The target was a fimbrial protein from Citrobacter.

Target sequence: MTKVSISRIVICLLLYITIPSYAALGEAPITLYGTLTAQGCDVSPESANQNIRIGDFSVSDYKTAGTVSPAADLYITITGCTATPYAQVYFSGESDDNDPELLKLSGDTQNGNTAVGIAVQILDGNTLAEIPLNQQSSTWTQVSTKSDTQYHYKLRYKSTRADVKSGNAAAVLYFDVIYK

Starting minibinder sequence: MILELGHLPPPSDDGGYRVVAVVDGKEYKFKSLSEVKKKFPDVKSIKSKMFKTEKELREYIKKIK

Modelled complex:
Amino acid sequence: MTKVSISRIVICLLLYITIPSYAALGEAPITLYGTLTAQGCDVSPESANQNIRIGDFSVSDYKTAGTVSPAADLYITITGCTATPYAQVYFSGESDDNDPELLKLSGDTQNGNTAVGIAVQILDGNTLAEIPLNQQSSTWTQVSTKSDTQYHYKLRYKSTRADVKSGNAAAVLYFDVIYK
Amino acid sequence: MILELGHLPPPSDDGGYRVVAVVDGKEYKFKSLSEVKKKFPDVKSIKSKMFKTEKELREYIKKIK
């Protein structure tokens, strides 16, 4: 056996020291389901079934409860209105166990790698105001008969605990259009 | 007044009800959330609880009657 210097062995060992795998939120879409028809308007087919990807994020970034991810855009388009009432999008779904205003992650599989201590938050896309799940928001938009009405929202992850655990972060979100 | 109700996920087509409200001890059924304010125009706000199955919804309604 050729003598390998201790320095060469240490260098090779250092080169083989892999960067610790950071536990990350699993990349999975937020699946949106909506009602195709609303009173006097239609929800566009593109809006009624969407998959929104918020992205992958390291759990090490979530050091305290209330830490948020970057947001992804969500658009919902209403067409064919026959009148101009005030309307809003009403979001519903399974509430997070720790924060009932947040959307719970899906994938409640026994051996699934569902993230823990993370939920999905909905924001108004223009004001960034927080939109609570399963309740009417304060914002109303008058719909138009001359053009489509587009609602702009954002979705982001928000930690509900300081000890976030990695896993898939898929969720299922429902919407309805309601009128004033 | 805040109206609290229970509902199922939106259906893809027709069907029966998916929204139930209890007002003055009386049960009201709706096909959609948008129909609630037609029946109760004085309601200022809607708050809901979603259930995955009709059985769970019916158990909830029994509790709040």
């Amino acid at each position: 056996m050729t003598k390998v210097s201790i320095s060469r062995i240490v260098i090779c060992l250092l080169l083989y020291i892999t960067i610790p795998s950071y536990a990350a939120l699993g990349e999975a879409p937020i699946t949106l389901y909506g009602t195709l028809t609303a009173q006097g308007c239609d929800v566009s087919p593109e809006s009624a079934n969407q998959n929104i990807r918020i992205g992958d994020f390291s759990v090490s970034d979530y050091k305290t409860a209330g830490t948020v991810s970057p947001a992804a855009d969500l658009y919902i388009t209403i067409t064919g209105c026959t009148a101009t009432p005030y309307a809003q999008v009403y979001f519903s779904g399974e509430s997070d166990d720790n924060d009932p205003e947040l959307l719970k992650l899906s994938g409640d599989t026994q051996n699934g790698n569902t993230a823990v201590g993370i939920a999905v938050q909905i924001l108004d896309g223009n004001t960034l105001a927080e939109i609570p799940l399963n309740q009417q928001s304060s914002t109303w938009t008058q719909v138009s008969t001359k053009s489509d009405t587009q609602y702009h929202y954002k979705l982001r992850y928000k930690s509900t605990r300081a000890d976030v655990k990695s896993g898939n972060a898929a969720a299922v979100l429902y919407f309805d259009v309601i009128y004033k | 007044m805040i109206l609290e109700l229970g509902h199922l996920p939106p259906p893809s087509d027709d069907g029966g009800y998916r929204v139930v409200a209890v007002v003055d001890g009386k049960e009201y059924k709706f096909k959609s959330l948008s129909e609630v304010k037609k029946k109760f125009p004085d309601v200022k706000s809607i708050k809901s609880k979603m259930f995955k199955t009709e059985k769970e919804l019916r158990e909830y309604i029994k509790k709040i009657k």

All structures were modeled rather than measured, so every effect on binding is a prediction.

## Mutant 1

The P9L+P10Y+S34N mutant looked like a predicted improvement over the starting design. Binder Ser34, in the first helix, had rested against target Gln39 and Tyr179. Asn34 hydrogen-bonded to the backbone of target Val177 and Tyr179 and contacted Ile178 and Tyr179. The binder's loop prolines had touched target Tyr174, whereas Leu9 and Tyr10 found no steady partner, and binder Arg18 lost its salt bridge to target Asp176. An amide suits exposed strand backbone, but the contribution of Asn34 was not isolated. This mutant became the baseline.

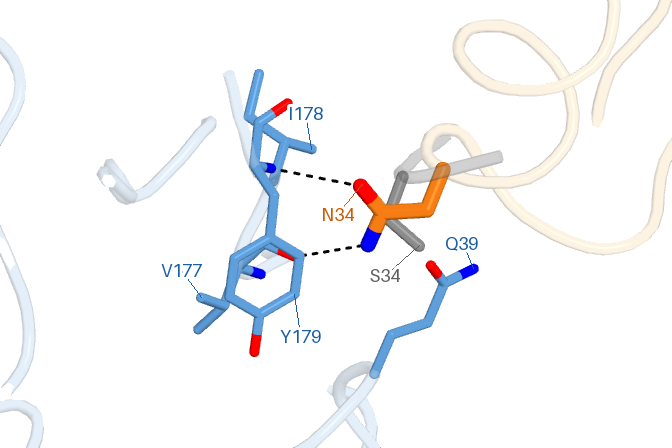
S34N is shown with the old side chain gray, the new one orange, and target Gln39, Val177, Ile178 and Tyr179 blue. In every panel, a dashed line is a polar contact in that particular model; only those that persist from model to model count as bonds in the text.

## Mutant 2

R18G was expected to weaken binding greatly. Binder Arg18 had lain against target Tyr174, and without it no reliable complex emerged. Glycine removes that contact surface and may also loosen the binder's second strand.

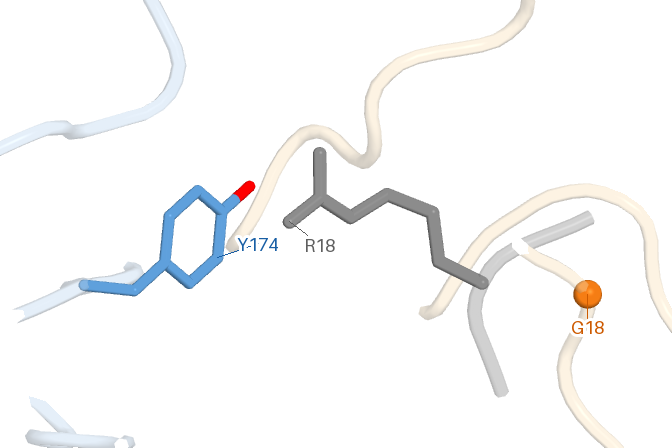
R18G is overlaid on the earlier pose beside target Tyr174.

## Mutant 3

In the modeled complex, S48R was a strongly affinity-reducing change. Binder Ser48, in the fourth strand, had hydrogen-bonded to target Tyr90 and paired with the backbone of Asn134. The mutant could not be placed with confidence, perhaps because arginine is too large for such a close approach.

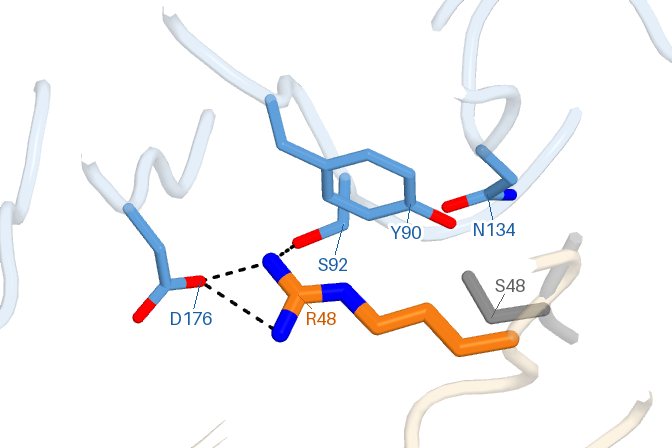
S48R is shown with target Tyr90, Ser92, Asn134 and Asp176.

## Mutant 4

The H7F mutant looked like a much worse predicted binder than the baseline. Binder His7, in the first strand, had hydrogen-bonded to target Ser92, which phenylalanine, lacking polar ring atoms, only grazed. The binder shifted, and its Asn34 lost contact with target Ile178 and Tyr179.

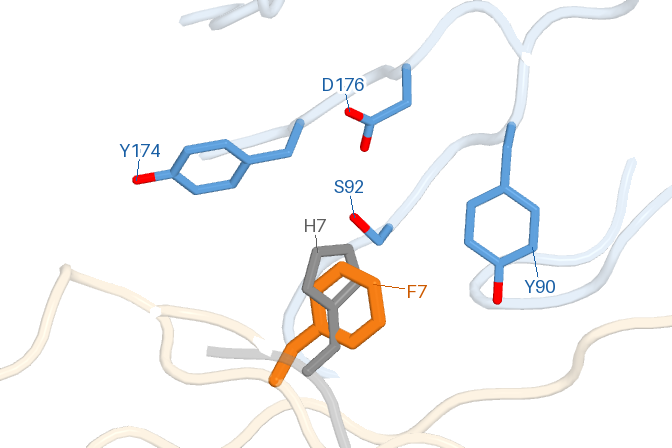
H7F is shown with target Tyr90, Ser92, Tyr174 and Asp176.

## Mutant 5

H7R+N34Y+M50Y was likely a major setback, and no credible binding mode was predicted. Larger side chains replaced binder His7 at target Ser92, binder Asn34 at the target backbone, and binder Met50 over target Ser92, Gly93 and Glu94. Crowding was plausible, but the individual effects could not be separated.

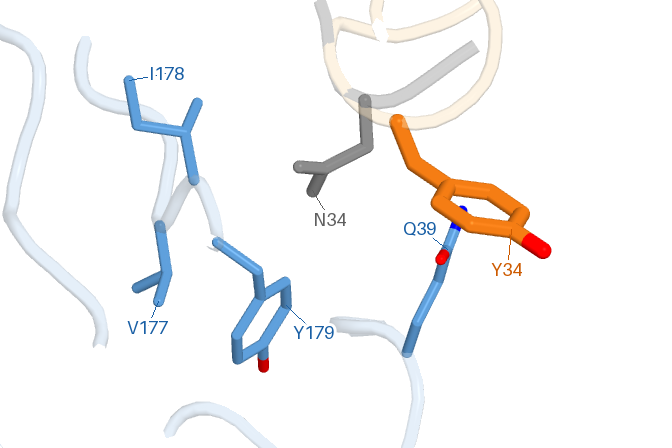
N34Y is overlaid on the earlier pose near target Gln39, Val177, Ile178 and Tyr179.

## Mutant 6

The M50T mutant looked like an improvement in predicted binding. Binder Met50, in the fourth strand, had spread across target Ser92, Gly93 and Glu94. Thr50 kept the Gly93 contact and added a hydrogen bond to target Asn134. A short, strand-favoring residue with a hydroxyl probably suited this polar patch. Binder Leu9 also reached target Val172, although binder Glu56 came near the like-charged target Glu94. M50T joined the baseline.

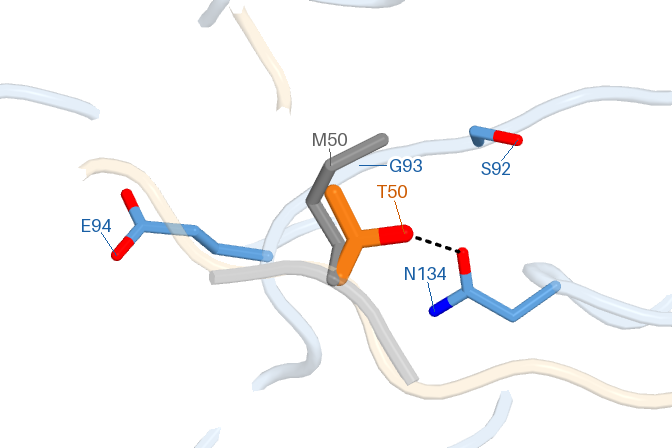
M50T is shown with target Ser92, Gly93, Glu94 and Asn134.

## Mutant 7

H7Y was expected to weaken binding sharply. Binder Tyr7 retained the histidine's contacts with target Ser92 and Tyr174 and added a hydrogen bond to Asp176, but binder Asn34 no longer rested against target Tyr179. H7F had lost that contact too, suggesting that a larger ring here disturbed the fit elsewhere.

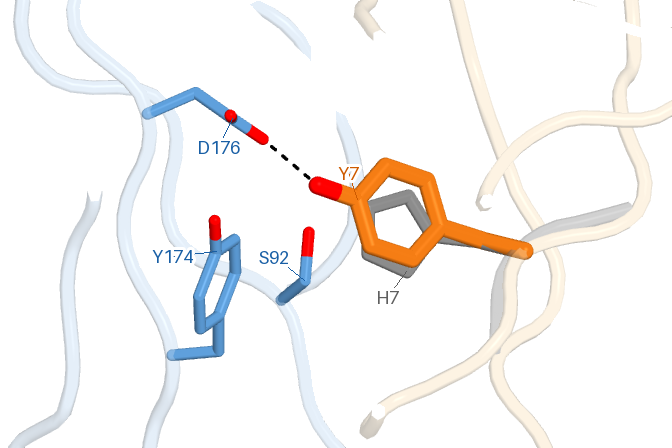
H7Y is shown with target Ser92, Tyr174 and Asp176.

## Mutant 8

N34Y alone was computed to be a strongly affinity-reducing change. The hydrogen bonds from binder Asn34 to the backbone of target Val177 and Tyr179 disappeared. The binder adopted a different pose, with its Tyr34 against target Gly93, Glu94 and Tyr174. The bulky ring apparently could not replace a compact amide beside the target strand.

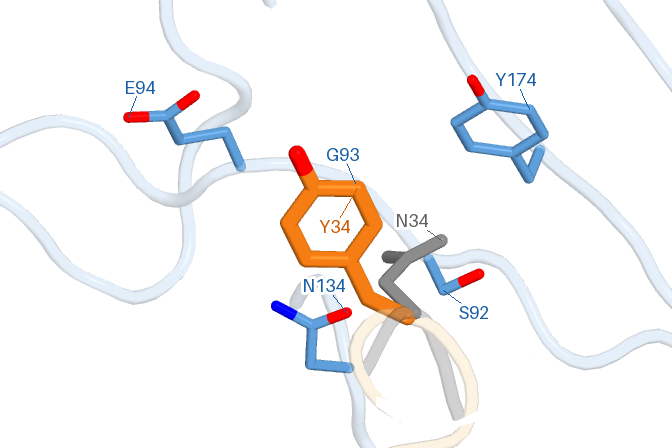
N34Y is shown near target Gly93, Glu94 and Tyr174, with the old binder overlaid on the new pose.

## Mutant 9

The L33K mutant looked like a far worse binder than the baseline in the predictions. Binder Leu33, in the first helix, had nestled against target Tyr90, Asp176 and Ile178. Lysine left the pose uncertain. Burying a charge between aromatic and aliphatic groups probably cost more than the nearby aspartate could repay.

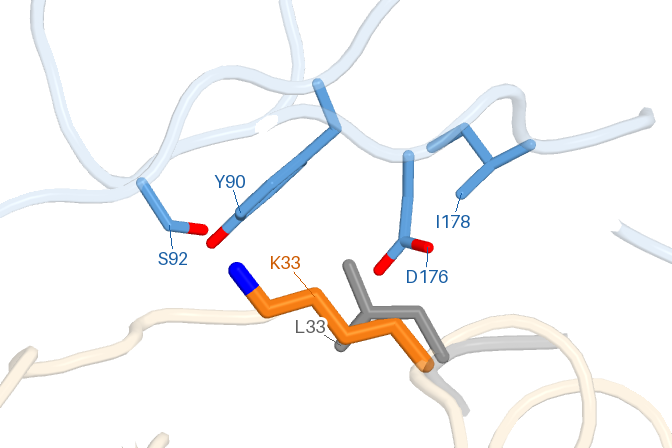
L33K is overlaid on the earlier pose near target Tyr90, Ser92, Asp176 and Ile178.

## Mutant 10

R18K was predicted to be a large setback. Binder Arg18 had leaned against and hydrogen-bonded to target Tyr174, whereas lysine gave no dependable complex. Because the charge was preserved, arginine's reach and flat guanidinium group probably mattered.

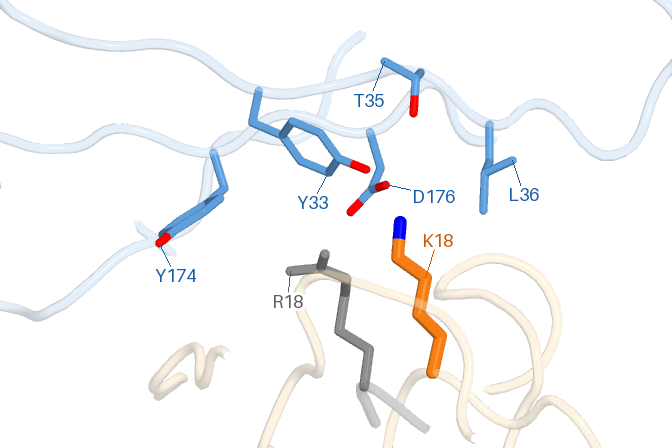
R18K is shown with target Tyr33, Tyr174 and Asp176.

## Mutant 11

As modeled, the S45N mutant looked like a long step backward. Binder Ser45, in the fourth strand, had only brushed target Gln136, yet asparagine left the binder without a convincing placement. The contacts did not explain this result.

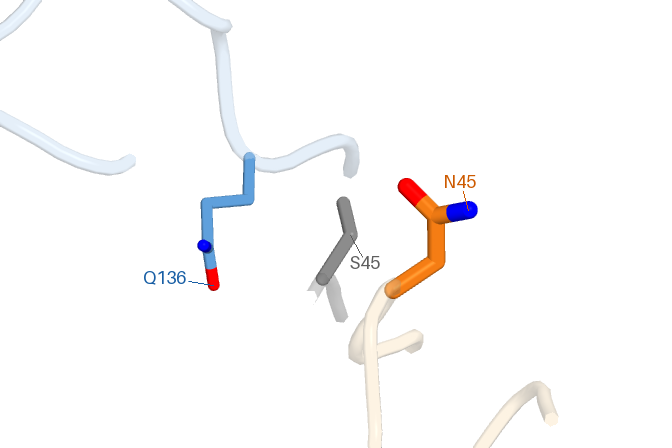
S45N is shown with target Gln136.

## Mutant 12

L9Q+Y10H+K52R was expected to weaken binding. Binder Leu9 had touched target Val172 and hydrogen-bonded through its backbone to target Tyr33, which binder Tyr10 also contacted. Gln9 and His10 engaged target Tyr174 instead, while binder His7 lost it. Binder Arg52 preserved the salt bridge to target Glu94, and binder Arg18 regained its bridge to target Asp176. The altered contacts at binder positions 9 and 10 were a plausible cause, though none was isolated.

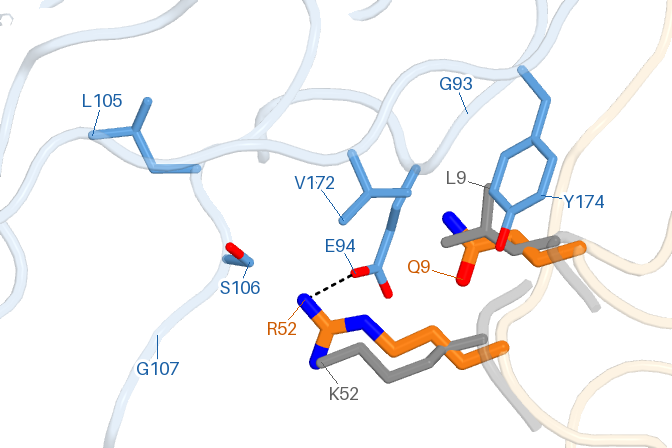
L9Q and K52R are shown with target Glu94, Val172 and Tyr174.

## Mutant 13

In the modeled complex, L9F+R18L+I46L was a strongly affinity-reducing change, and no trustworthy pose remained. Binder Leu9 had contacted target Tyr33 and Val172, and binder Ile46 had contacted target Tyr90 and Gln136. Losing binder Arg18 at target Tyr174 may have sufficed, given the results for R18G and R18K.

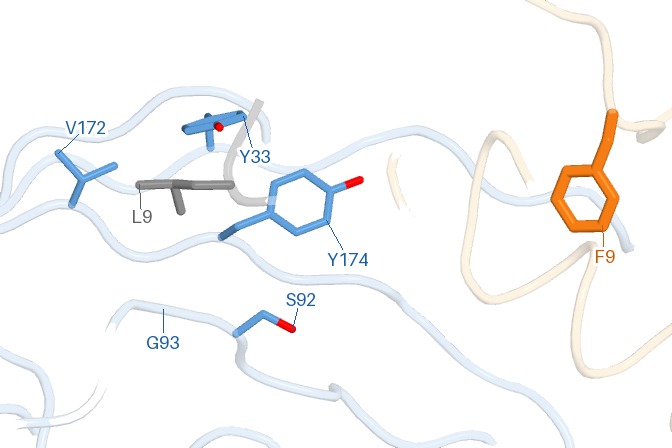
L9F is overlaid on the earlier pose near target Tyr33, Val172 and Tyr174.

## Mutant 14

The K52Q mutant looked like a much poorer predicted binder than the baseline. Binder Lys52, in a loop, had formed a salt bridge with target Glu94. Neutral glutamine yielded no well-defined complex, suggesting that positive charge was valuable here, particularly with binder Glu56 near the same glutamate.

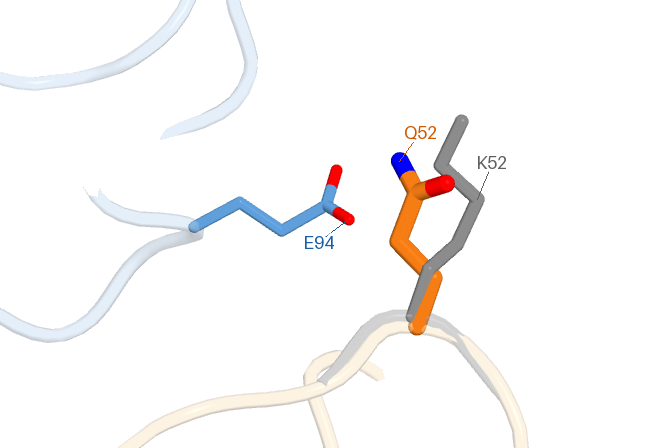
K52Q is overlaid on the earlier pose beside target Glu94.

## Mutant 15

K37L was likely an improvement in predicted binding. Binder Lys37, in the first helix, had only skimmed target Gln136 and Tyr179, whereas Leu37 settled against target Ile178, probably extending the hydrophobic patch around binder Leu33. Leu33 gained a backbone hydrogen bond to target Asp176, and binder Asn34 and Ile46 gained packing with target Gln39 and Gln136, respectively. K37L joined the baseline.

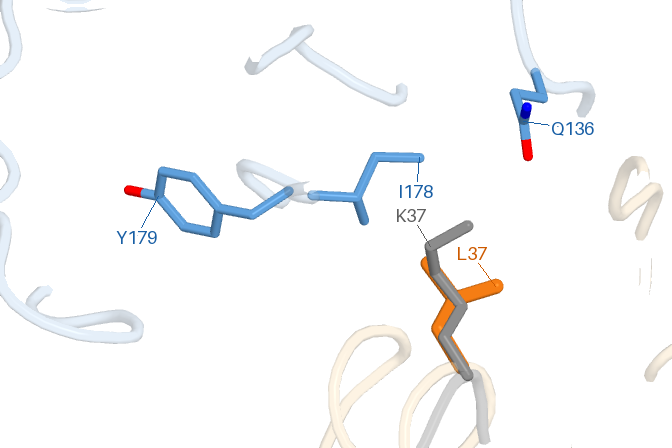
K37L is shown with target Gln136, Ile178 and Tyr179.

## Mutant 16

The I46L mutant looked like a wash in the predictions. In the binder's fourth strand, Leu46 lost the isoleucine's packing against target Tyr90 and Gln136 but kept the backbone hydrogen bonds to Gln136. The backbone therefore seemed more important than exact side-chain shape. The baseline retained Ile46.

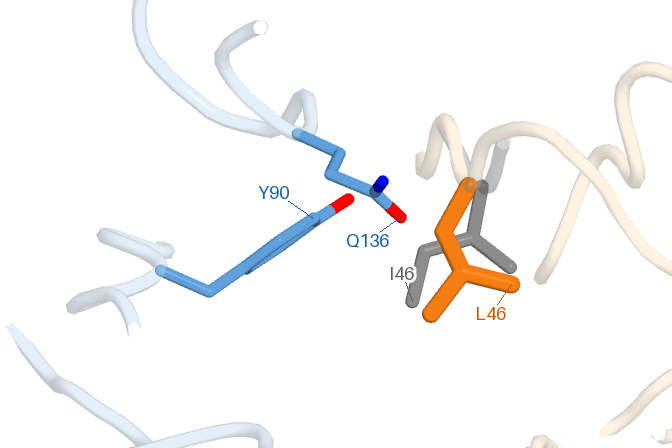
I46L is shown with target Tyr90 and Gln136.

## Mutant 17

R18M+N34V+S45N was expected to weaken binding severely. Binder Met18 touched target Tyr174 without arginine's hydrogen bond. Binder Val34, lacking an amide to bond with the target backbone, only grazed target Asp176 and Val177. Binder Asn45 made no steady contact, and the pose shifted. Each position had already been sensitive to substitution on its own, so any could have contributed.

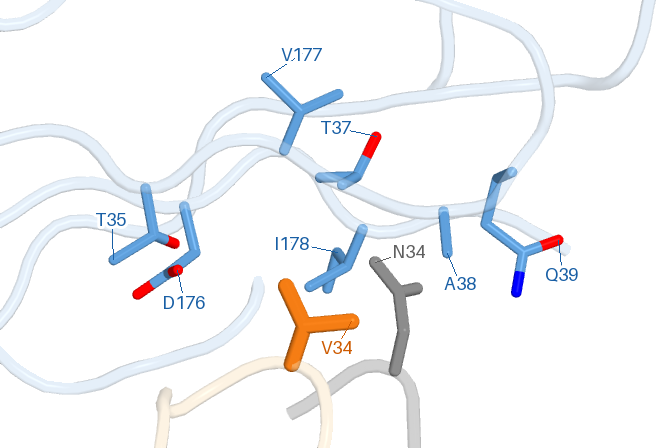
N34V is shown with target Gln39, Asp176, Val177 and Ile178.

## Mutant 18

S48Y was computed to be a strongly affinity-reducing change. Binder Ser48 had hydrogen-bonded to target Tyr90 and Asn134 through both backbone and side chain. Tyrosine, like arginine, gave no reliable pose, consistent with a site that needs a hydroxyl close to the backbone and has little spare room.

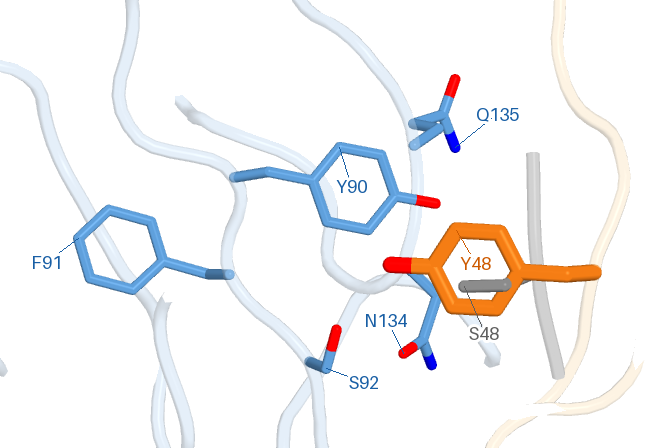
S48Y is overlaid on the earlier pose near target Tyr90, Ser92 and Asn134.

## Final design and target preferences

The best design was mutant 15, carrying P9L+P10Y+S34N+K37L+M50T. It was predicted to bind far better than the starting design, with a confidently modeled interface.

Final sequence: MILELGHLLYPSDDGGYRVVAVVDGKEYKFKSLNEVLKKFPDVKSIKSKTFKTEKELREYIKKIK

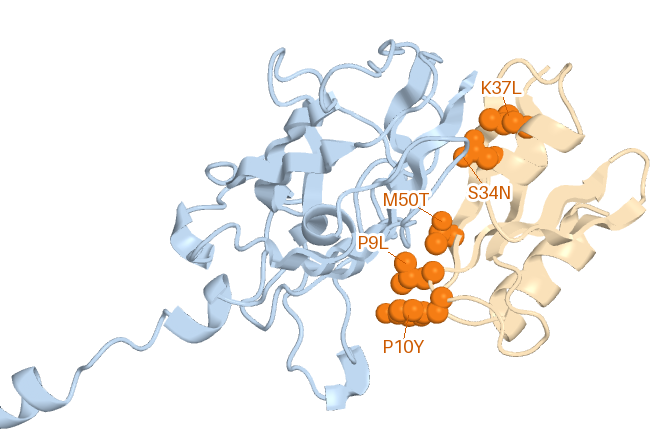
The final complex is shown with the target pale blue, the binder pale orange, and side chains that differ from the start as orange spheres.

The predictions favored a binder helix with leucines at positions 33 and 37 against target Ile178, and Asn34 bonded to the backbone of target Val177 and Tyr179. In the binder's fourth strand, they favored backbone pairing with target Asn134 and Gln136, small hydroxyl residues at 48 and 50, and either isoleucine or leucine at 46. Binder His7 and Arg18 were preferred beside target Tyr174, as was a positive charge at binder position 52 near target Glu94. Support for binder Leu9 and Tyr10 came only from combined substitutions.

On the binder, the predictions disfavored larger rings at 7, bulky residues at 34 or 48, lysine at 33, asparagine at 45, glutamine at 52, and every tested replacement of Arg18.